Editing an antibody against a FeoA-like protein

The antibody studied here covers a surface of short strands and neighboring loops, where hydrophobic side chains and exposed backbone lie among acidic and basic residues. The target is a bacterial ferrous iron transporter FeoA-like domain-containing protein. All structures and outcomes below come from computational prediction, and none was measured.

Target sequence: MLFWPVCVGSSHFRIFNKKEFMIPFATQKLMSLWNLKEKEIAIICGLSENIPDRYRRRLRELGFHVDEKVLCVKRTFAGGPRLYRIGNCVYSLERDIADAIEVRKEIL

Starting heavy and light variable domains: VH: EVQLVESGGGLVQPGGSLRLSCAASEFKISRAVMSWVRQAPGKGLEWVSVINQGGNTAYADSVKGRFTISRDNSKNTLYLQMNSLRAEDTGVYYCARNNANLFLYWGQGTLVTVSS VL: DIQMTQSPSSLSASVGDRVTITCQASQDVSKHLNWYQQKPGKAPKLLIFDASSLRTGVPSRFSASGSGTDFTFTISSLQPEDIATYYCHQSKKLPLTFGQGTRLEIK

Numbering runs sequentially along each chain and follows no antibody scheme. At the start, heavy Val2 and Phe27 rest on target Val66, heavy Leu104 on target Cys45, and light Phe49 on target Leu30. Salt bridges join heavy Arg97 to target Asp67 and light Arg55 to target Glu102. Each design is made from, and compared with, the best sequence so far, called the parent sequence.

The first design changes heavy Asn101 to Gly in CDR-H3, where the asparagine has no steady target contact. Predicted affinity is higher, and this becomes the parent sequence. The glycine only grazes target Phe25, but the antibody shifts, bringing heavy Asn99, Ala100 and Leu102 against target Cys45, Gln28 and Leu30, respectively. Glycine's flexibility may help its neighbors settle.

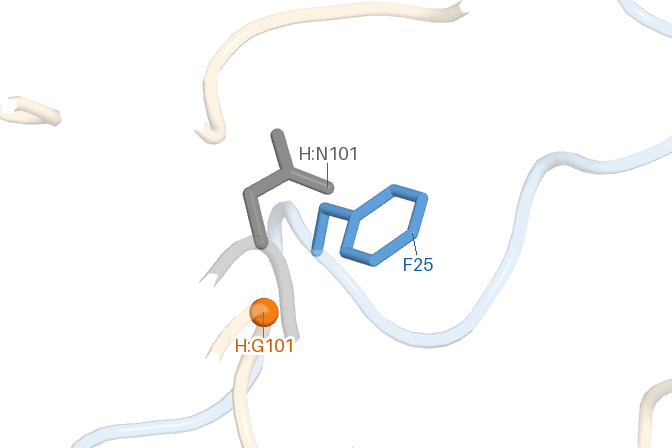
Heavy Asn101 to Gly beside target Phe25, with the old residue gray, the new one orange and the target's residues blue. Each close-up shows one of several predicted models, with close polar atoms joined by dashes; some don't hold up in repeat predictions, and the text doesn't count them.

Next, heavy Gly54 to Asn alters a CDR-H2 position with no lasting hold on the target. Computed binding is about the same, so the parent sequence stays. The asparagine finds no partner either, which may explain the indifference, although heavy Glu1 loses a salt bridge to target Arg60.

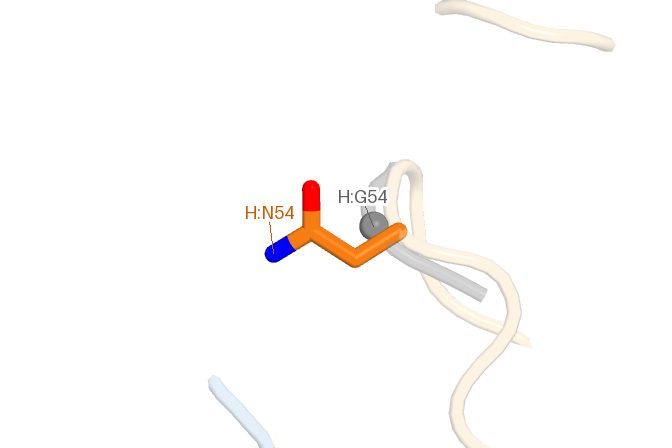
Heavy Gly54 to Asn, with no target residue near enough to draw.

Heavy Gly101 to Tyr puts a large ring where glycine brushes target Phe25. Predicted affinity hardly moves, and glycine is kept. The tyrosine lies against Phe25, but the pose shifts and contacts elsewhere are lost, including those of heavy Asn99 and Leu102. The position evidently has room for bulk, with gains and losses perhaps cancelling.

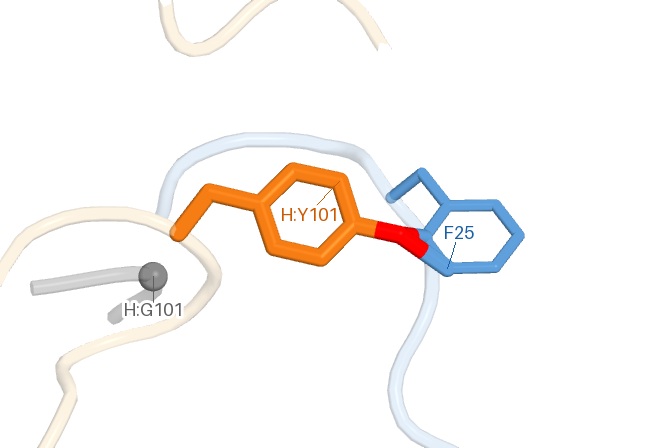
Heavy Gly101 to Tyr beside target Phe25.

Another design pairs heavy Phe27 to Ile in CDR-H1 with light Phe49 to Ile in the framework. The rings cover target Val66 and Leu30, respectively. Computed binding goes down sharply. No reliable pose emerges to explain this; branched side chains may replace broad rings poorly, but neither edit is tested alone.

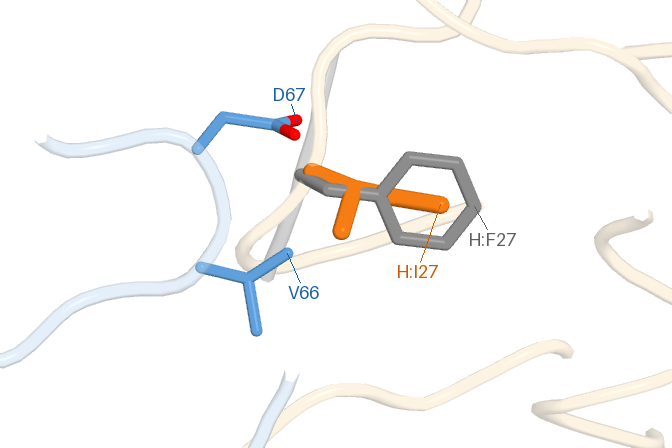
Heavy Phe27 to Ile with target Val66 and Asp67.

Heavy Gly54 to Glu comes with heavy Gly101 to Asn. The first glycine has no steady partner, and the second skims target Phe25. The pair is predicted to weaken binding. Glu54 remains unengaged, Asn101 grazes target Met22, and in the shifted pose heavy Asn99 leaves target Cys45. Undoing the earlier glycine edit is a likely cause.

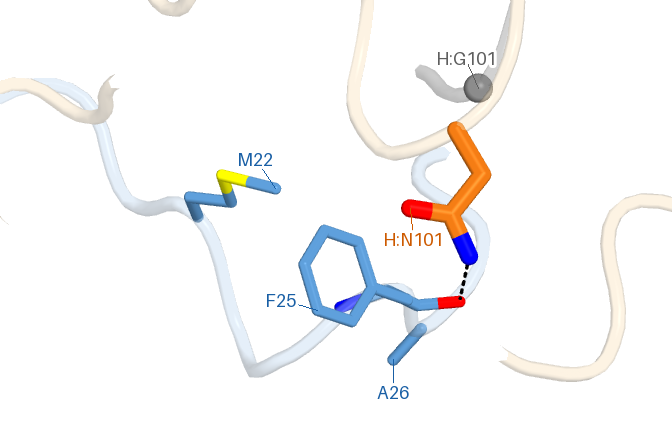
Heavy Gly101 to Asn with target Met22, Phe25 and Ala26.

Light Phe49 to Pro and light Arg55 to Leu replace the ring on target Leu30 and the CDR-L2 salt bridge partner of target Glu102. Predicted affinity is far lower, and the antibody cannot be placed with confidence. Leucine cannot pair with a charge, and proline may distort the backbone leading into the loop, so either could contribute.

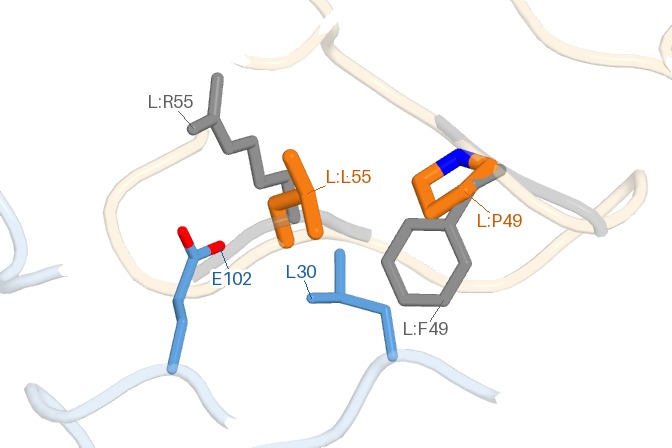
Light Arg55 to Leu and Phe49 to Pro, overlaid on the earlier design's pose, with target Leu30 and Glu102.

The next design combines heavy Gly101 to Met, light Phe49 to Leu and light Asp50 to Ser. The glycine brushes target Phe25, the ring meets target Leu30, and the CDR-L2 aspartate has no steady contact. Computed binding goes down. Met101 reaches target Phe21, Ile23 and Pro24, Leu49 keeps Leu30, and Ser50 hydrogen bonds to the backbone of target Gln28. However, the antibody moves and heavy Asn99 and Leu102 lose their packing, which may outweigh the additions.

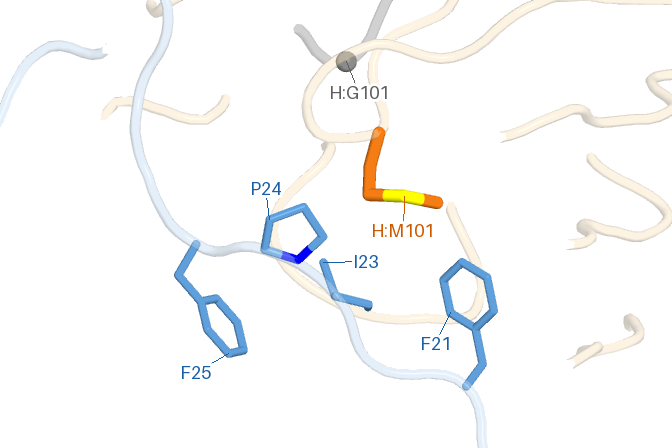
Heavy Gly101 to Met with target Phe21, Ile23, Pro24 and Phe25.

Heavy Phe27 to Trp, heavy Gly101 to Ile and light Leu94 to Gly are tried together. The old residues rest on target Val66, graze target Phe25 and, from CDR-L3, press on target Phe21, respectively. These edits are predicted to weaken binding greatly. Without a trustworthy pose, crowding near Val66 and lost packing on Phe21 are only possibilities.

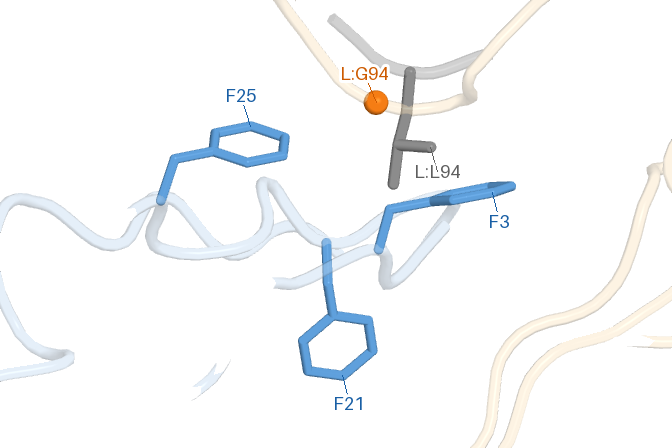
Light Leu94 to Gly with target Phe3, Phe21 and Phe25.

Heavy Phe27 to Tyr, heavy Asn52 to Tyr in CDR-H2 and light Phe49 to Leu change residues lying against target Val66, Phe21 and Leu30, respectively. Predicted affinity is much lower, and the pose is uncertain. Disturbing several packing sites at once may be too much, even though the edit at heavy 27 adds only a hydroxyl.

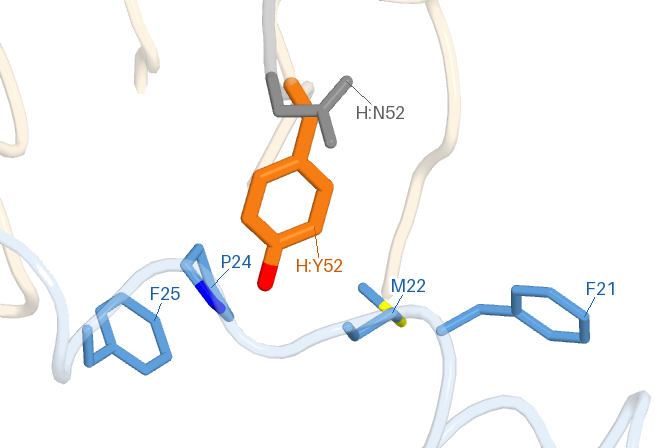
Heavy Asn52 to Tyr with target Phe21, Met22, Pro24 and Phe25.

Heavy Gln53 to Glu and Asn56 to Lys, both in CDR-H2, join light Leu96 to Ile in CDR-L3. The glutamine has no steady partner, the asparagine skims target Glu20 and Phe21, and the leucine sits on target Phe25. Computed binding goes up, and all three edits enter the parent sequence. Glu53 stays free, Lys56 lies against target Met22, and Ile96 meets target Ile23. Heavy Val33 also reaches Ile23 and heavy Asn99 hydrogen bonds to target Arg104, while heavy Val50 leaves Phe21. The hydrophobic target loop may fit better, but no single edit can take the credit.

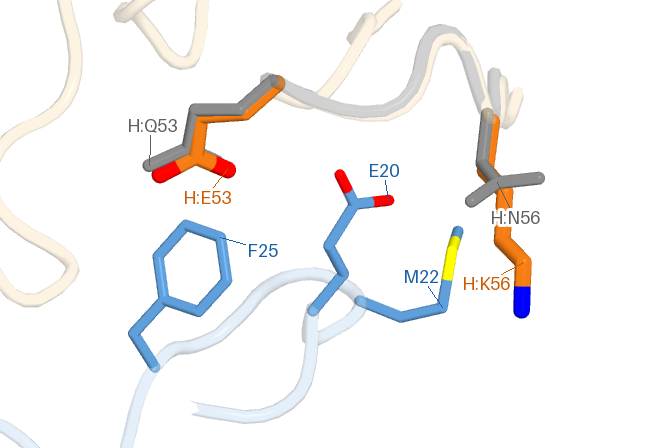
Heavy Asn56 to Lys and Gln53 to Glu with target Glu20, Met22 and Phe25.

Light Ser30 to Lys adds a charge at a CDR-L1 position lacking steady target contact. Predicted affinity is essentially unchanged, and serine stays. Heavy Val33 and Val50 lose contact with target Ile23, while the lysine itself seems too distant to find a partner.

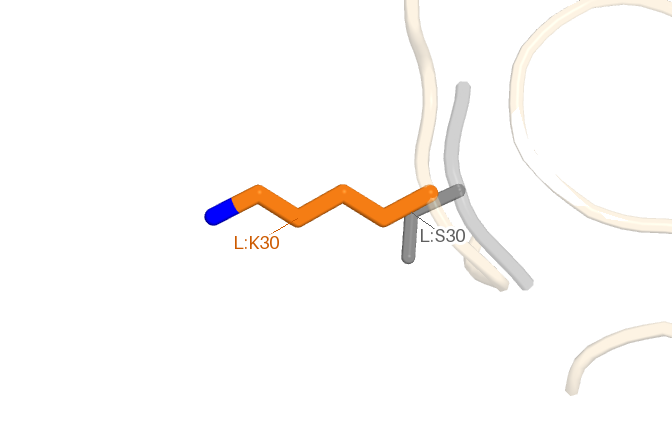
Light Ser30 to Lys, with no target residue close enough to show.

Heavy Phe27 to Asp is paired with light Ser91 to Asn in CDR-L3. In this parent sequence, the ring lightly touches target Val66 and Asp67, and the serine grazes target Pro24. Computed binding falls steeply. Asp27 contacts Val66 and hydrogen bonds to its backbone, Asn91 brushes target Phe25, and the pose shifts, parting heavy Ala100 from target Gln28. Despite added contacts, a carboxylate may be costly beside a hydrophobic residue and an acidic one.

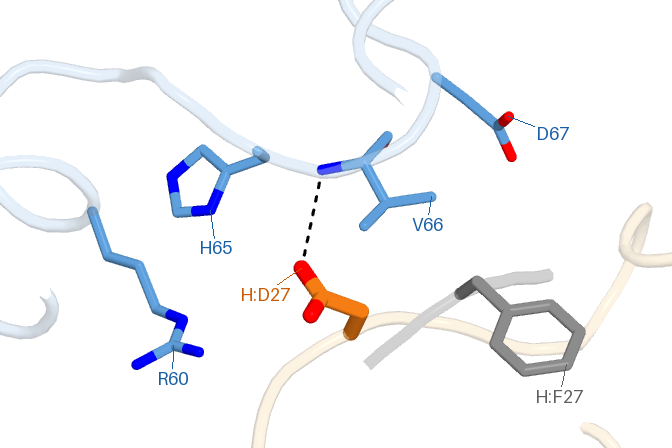
Heavy Phe27 to Asp with target Arg60, His65, Val66 and Asp67.

Heavy Asn52 to Asp replaces an amide that now hydrogen bonds to the backbone of target Phe21. Predicted affinity holds level, and the edit is not kept. The aspartate only skims target Phe21 and Ile23, suggesting that the hydrogen bond adds little.

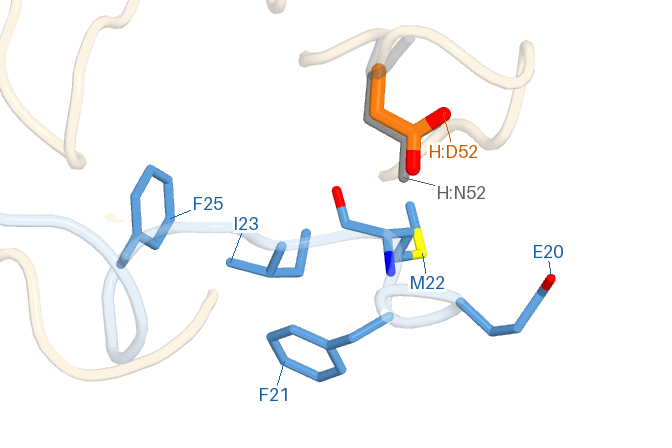
Heavy Asn52 to Asp with target Glu20, Phe21, Met22, Ile23 and Phe25.

Heavy Arg31 to Val, Val50 to Ile and Asn99 to Pro span the three heavy CDRs. The arginine grazes target Asp67, the valine rests on target Ile23, and the asparagine touches target Cys45 while hydrogen bonding to target Arg104. The combination is predicted to weaken binding. Val31 has no steady contact, Ile50 brushes target Phe25, and Pro99 merely leans on Arg104. Losing the asparagine's interactions is one plausible cause.

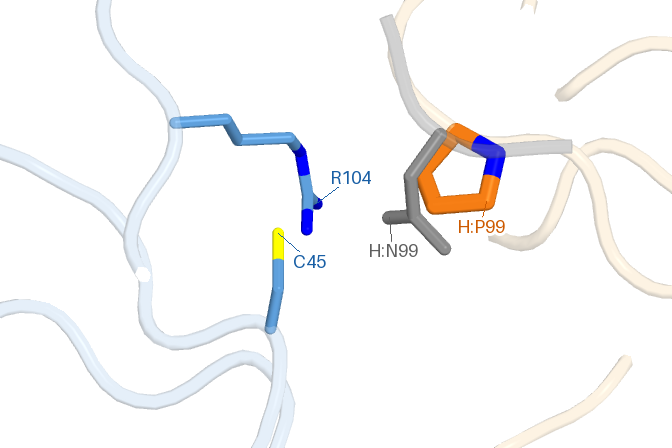
Heavy Asn99 to Pro with target Cys45 and Arg104.

Heavy Gly54 to Asp and Gly101 to Asn replace an unengaged glycine and one that skims target Phe25. Predicted affinity is lower. Asp54 finds no partner, and Asn101 lies against Phe25, while heavy Glu1 loses a salt bridge to target Arg56 and approaches the like charge of target Glu49. The result again fits a preference for glycine over asparagine at heavy 101, though the added acid could also matter.

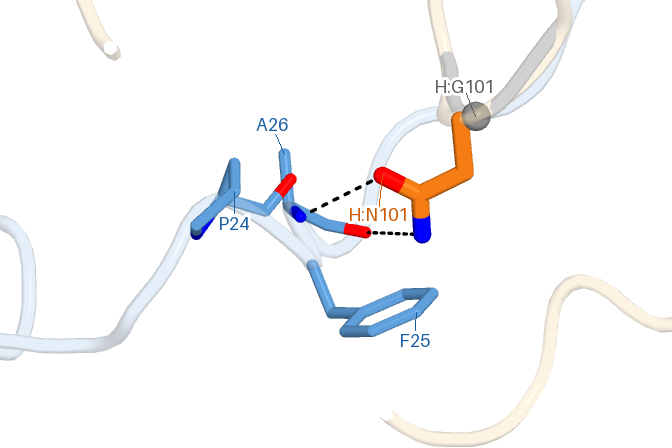
Heavy Gly101 to Asn with target Pro24, Phe25 and Ala26.

Heavy Asn99 to Arg and Tyr105 to Ser, both in CDR-H3, accompany light Ser91 to Ala. The asparagine engages target Cys45 and Arg104, the tyrosine hydrogen bonds to the Cys45 backbone, and the serine grazes target Pro24. Computed binding drops a long way, leaving no dependable pose. Repulsion from Arg104 and removal of the tyrosine are both reasonable suspects.

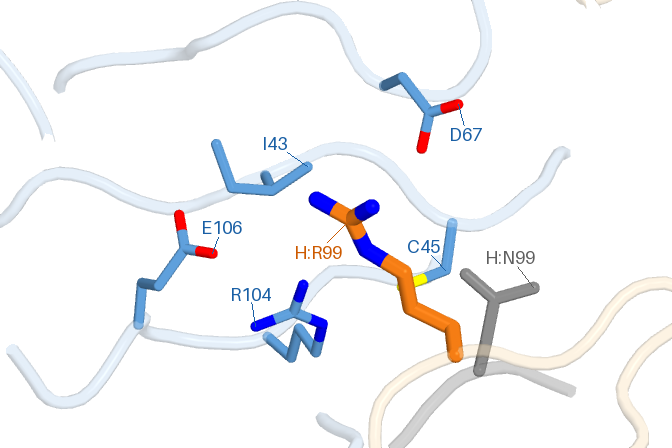
Heavy Asn99 to Arg with target Ile43, Cys45, Asp67, Arg104 and Glu106.

Heavy Asn98 to Ile and Asn99 to Asp alter adjacent CDR-H3 residues, the first touching target Ile23 and the second target Cys45 and Arg104. The pair is predicted to strengthen binding and joins the parent sequence. Ile98 makes no steady contact, while Asp99 keeps Cys45 and forms a salt bridge with Arg104. That pairing may outweigh the nearby like charge of target Asp67, although the isoleucine could also help by shaping the loop.

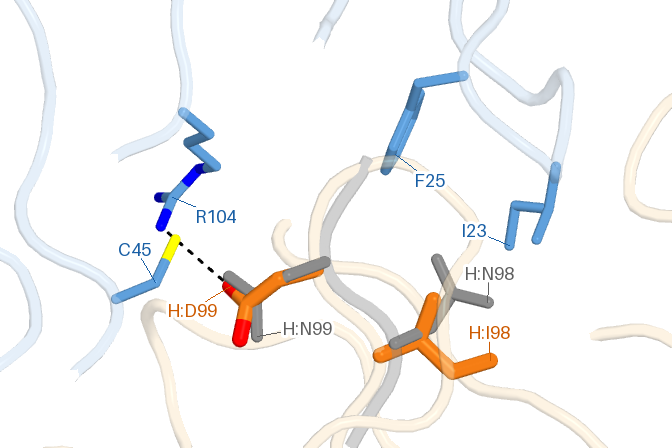
Heavy Asn99 to Asp and Asn98 to Ile with target Ile23, Phe25, Cys45 and Arg104.

Light Phe49 to Tyr adds a hydroxyl to the ring covering target Leu30. Computed binding is much the same, so phenylalanine remains. Tyrosine preserves the packing and hydrogen bonds to the Leu30 backbone, while heavy Ala58 loses contact with target Phe21. The ring common to both residues probably does most of the work.

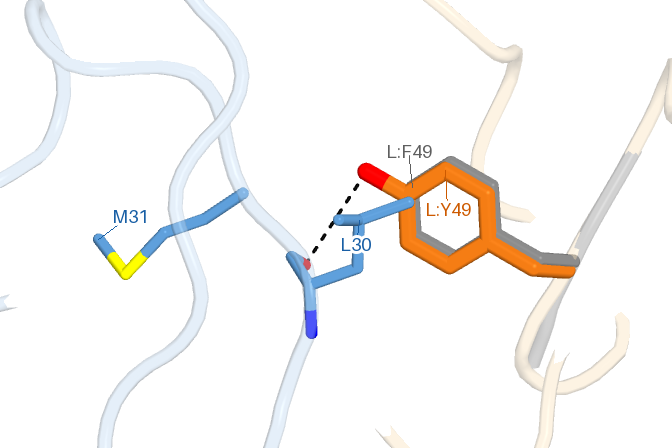
Light Phe49 to Tyr with target Leu30 and Met31.

The best design overall carries heavy Gln53 to Glu, Asn56 to Lys, Asn98 to Ile, Asn99 to Asp and Asn101 to Gly, plus light Leu96 to Ile. Its predicted affinity is far higher than that of the starting antibody, and its interface is modelled with confidence.

Final sequence: VH: EVQLVESGGGLVQPGGSLRLSCAASEFKISRAVMSWVRQAPGKGLEWVSVINEGGKTAYADSVKGRFTISRDNSKNTLYLQMNSLRAEDTGVYYCARIDAGLFLYWGQGTLVTVSS VL: DIQMTQSPSSLSASVGDRVTITCQASQDVSKHLNWYQQKPGKAPKLLIFDASSLRTGVPSRFSASGSGTDFTFTISSLQPEDIATYYCHQSKKLPITFGQGTRLEIK

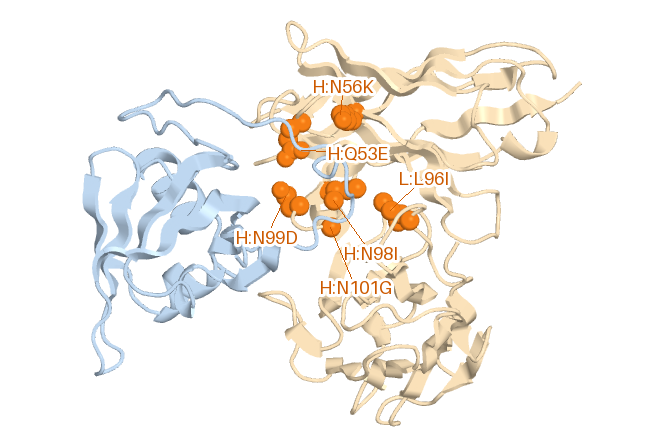
The whole final complex, with the target pale blue, the antibody pale orange and side chains that differ from the start as orange spheres.

The predictions favor a binder that covers target Leu30 and Cys45 with hydrophobic side chains, here heavy Leu102 and Leu104 and a Phe or Tyr at light 49, while heavy Tyr105 hydrogen bonds to the Cys45 backbone. Heavy Phe27 covers target Val66, and CDR-H2, including Lys56, joins light Leu94 around target Phe21 and Ile23. Charges are matched through heavy Arg97 with target Asp67, heavy Asp99 with target Arg104, and light Arg55 with target Glu102. At heavy 101, glycine is favored and tyrosine does about as well.

The predictions disfavor asparagine at heavy 101. They also argue against replacing heavy Phe27, removing the ring at light 49, or putting proline or arginine at heavy 99, though those warnings rest on combined edits. New contacts appear to offer little when they come at the cost of CDR-H3 packing on the target's strands.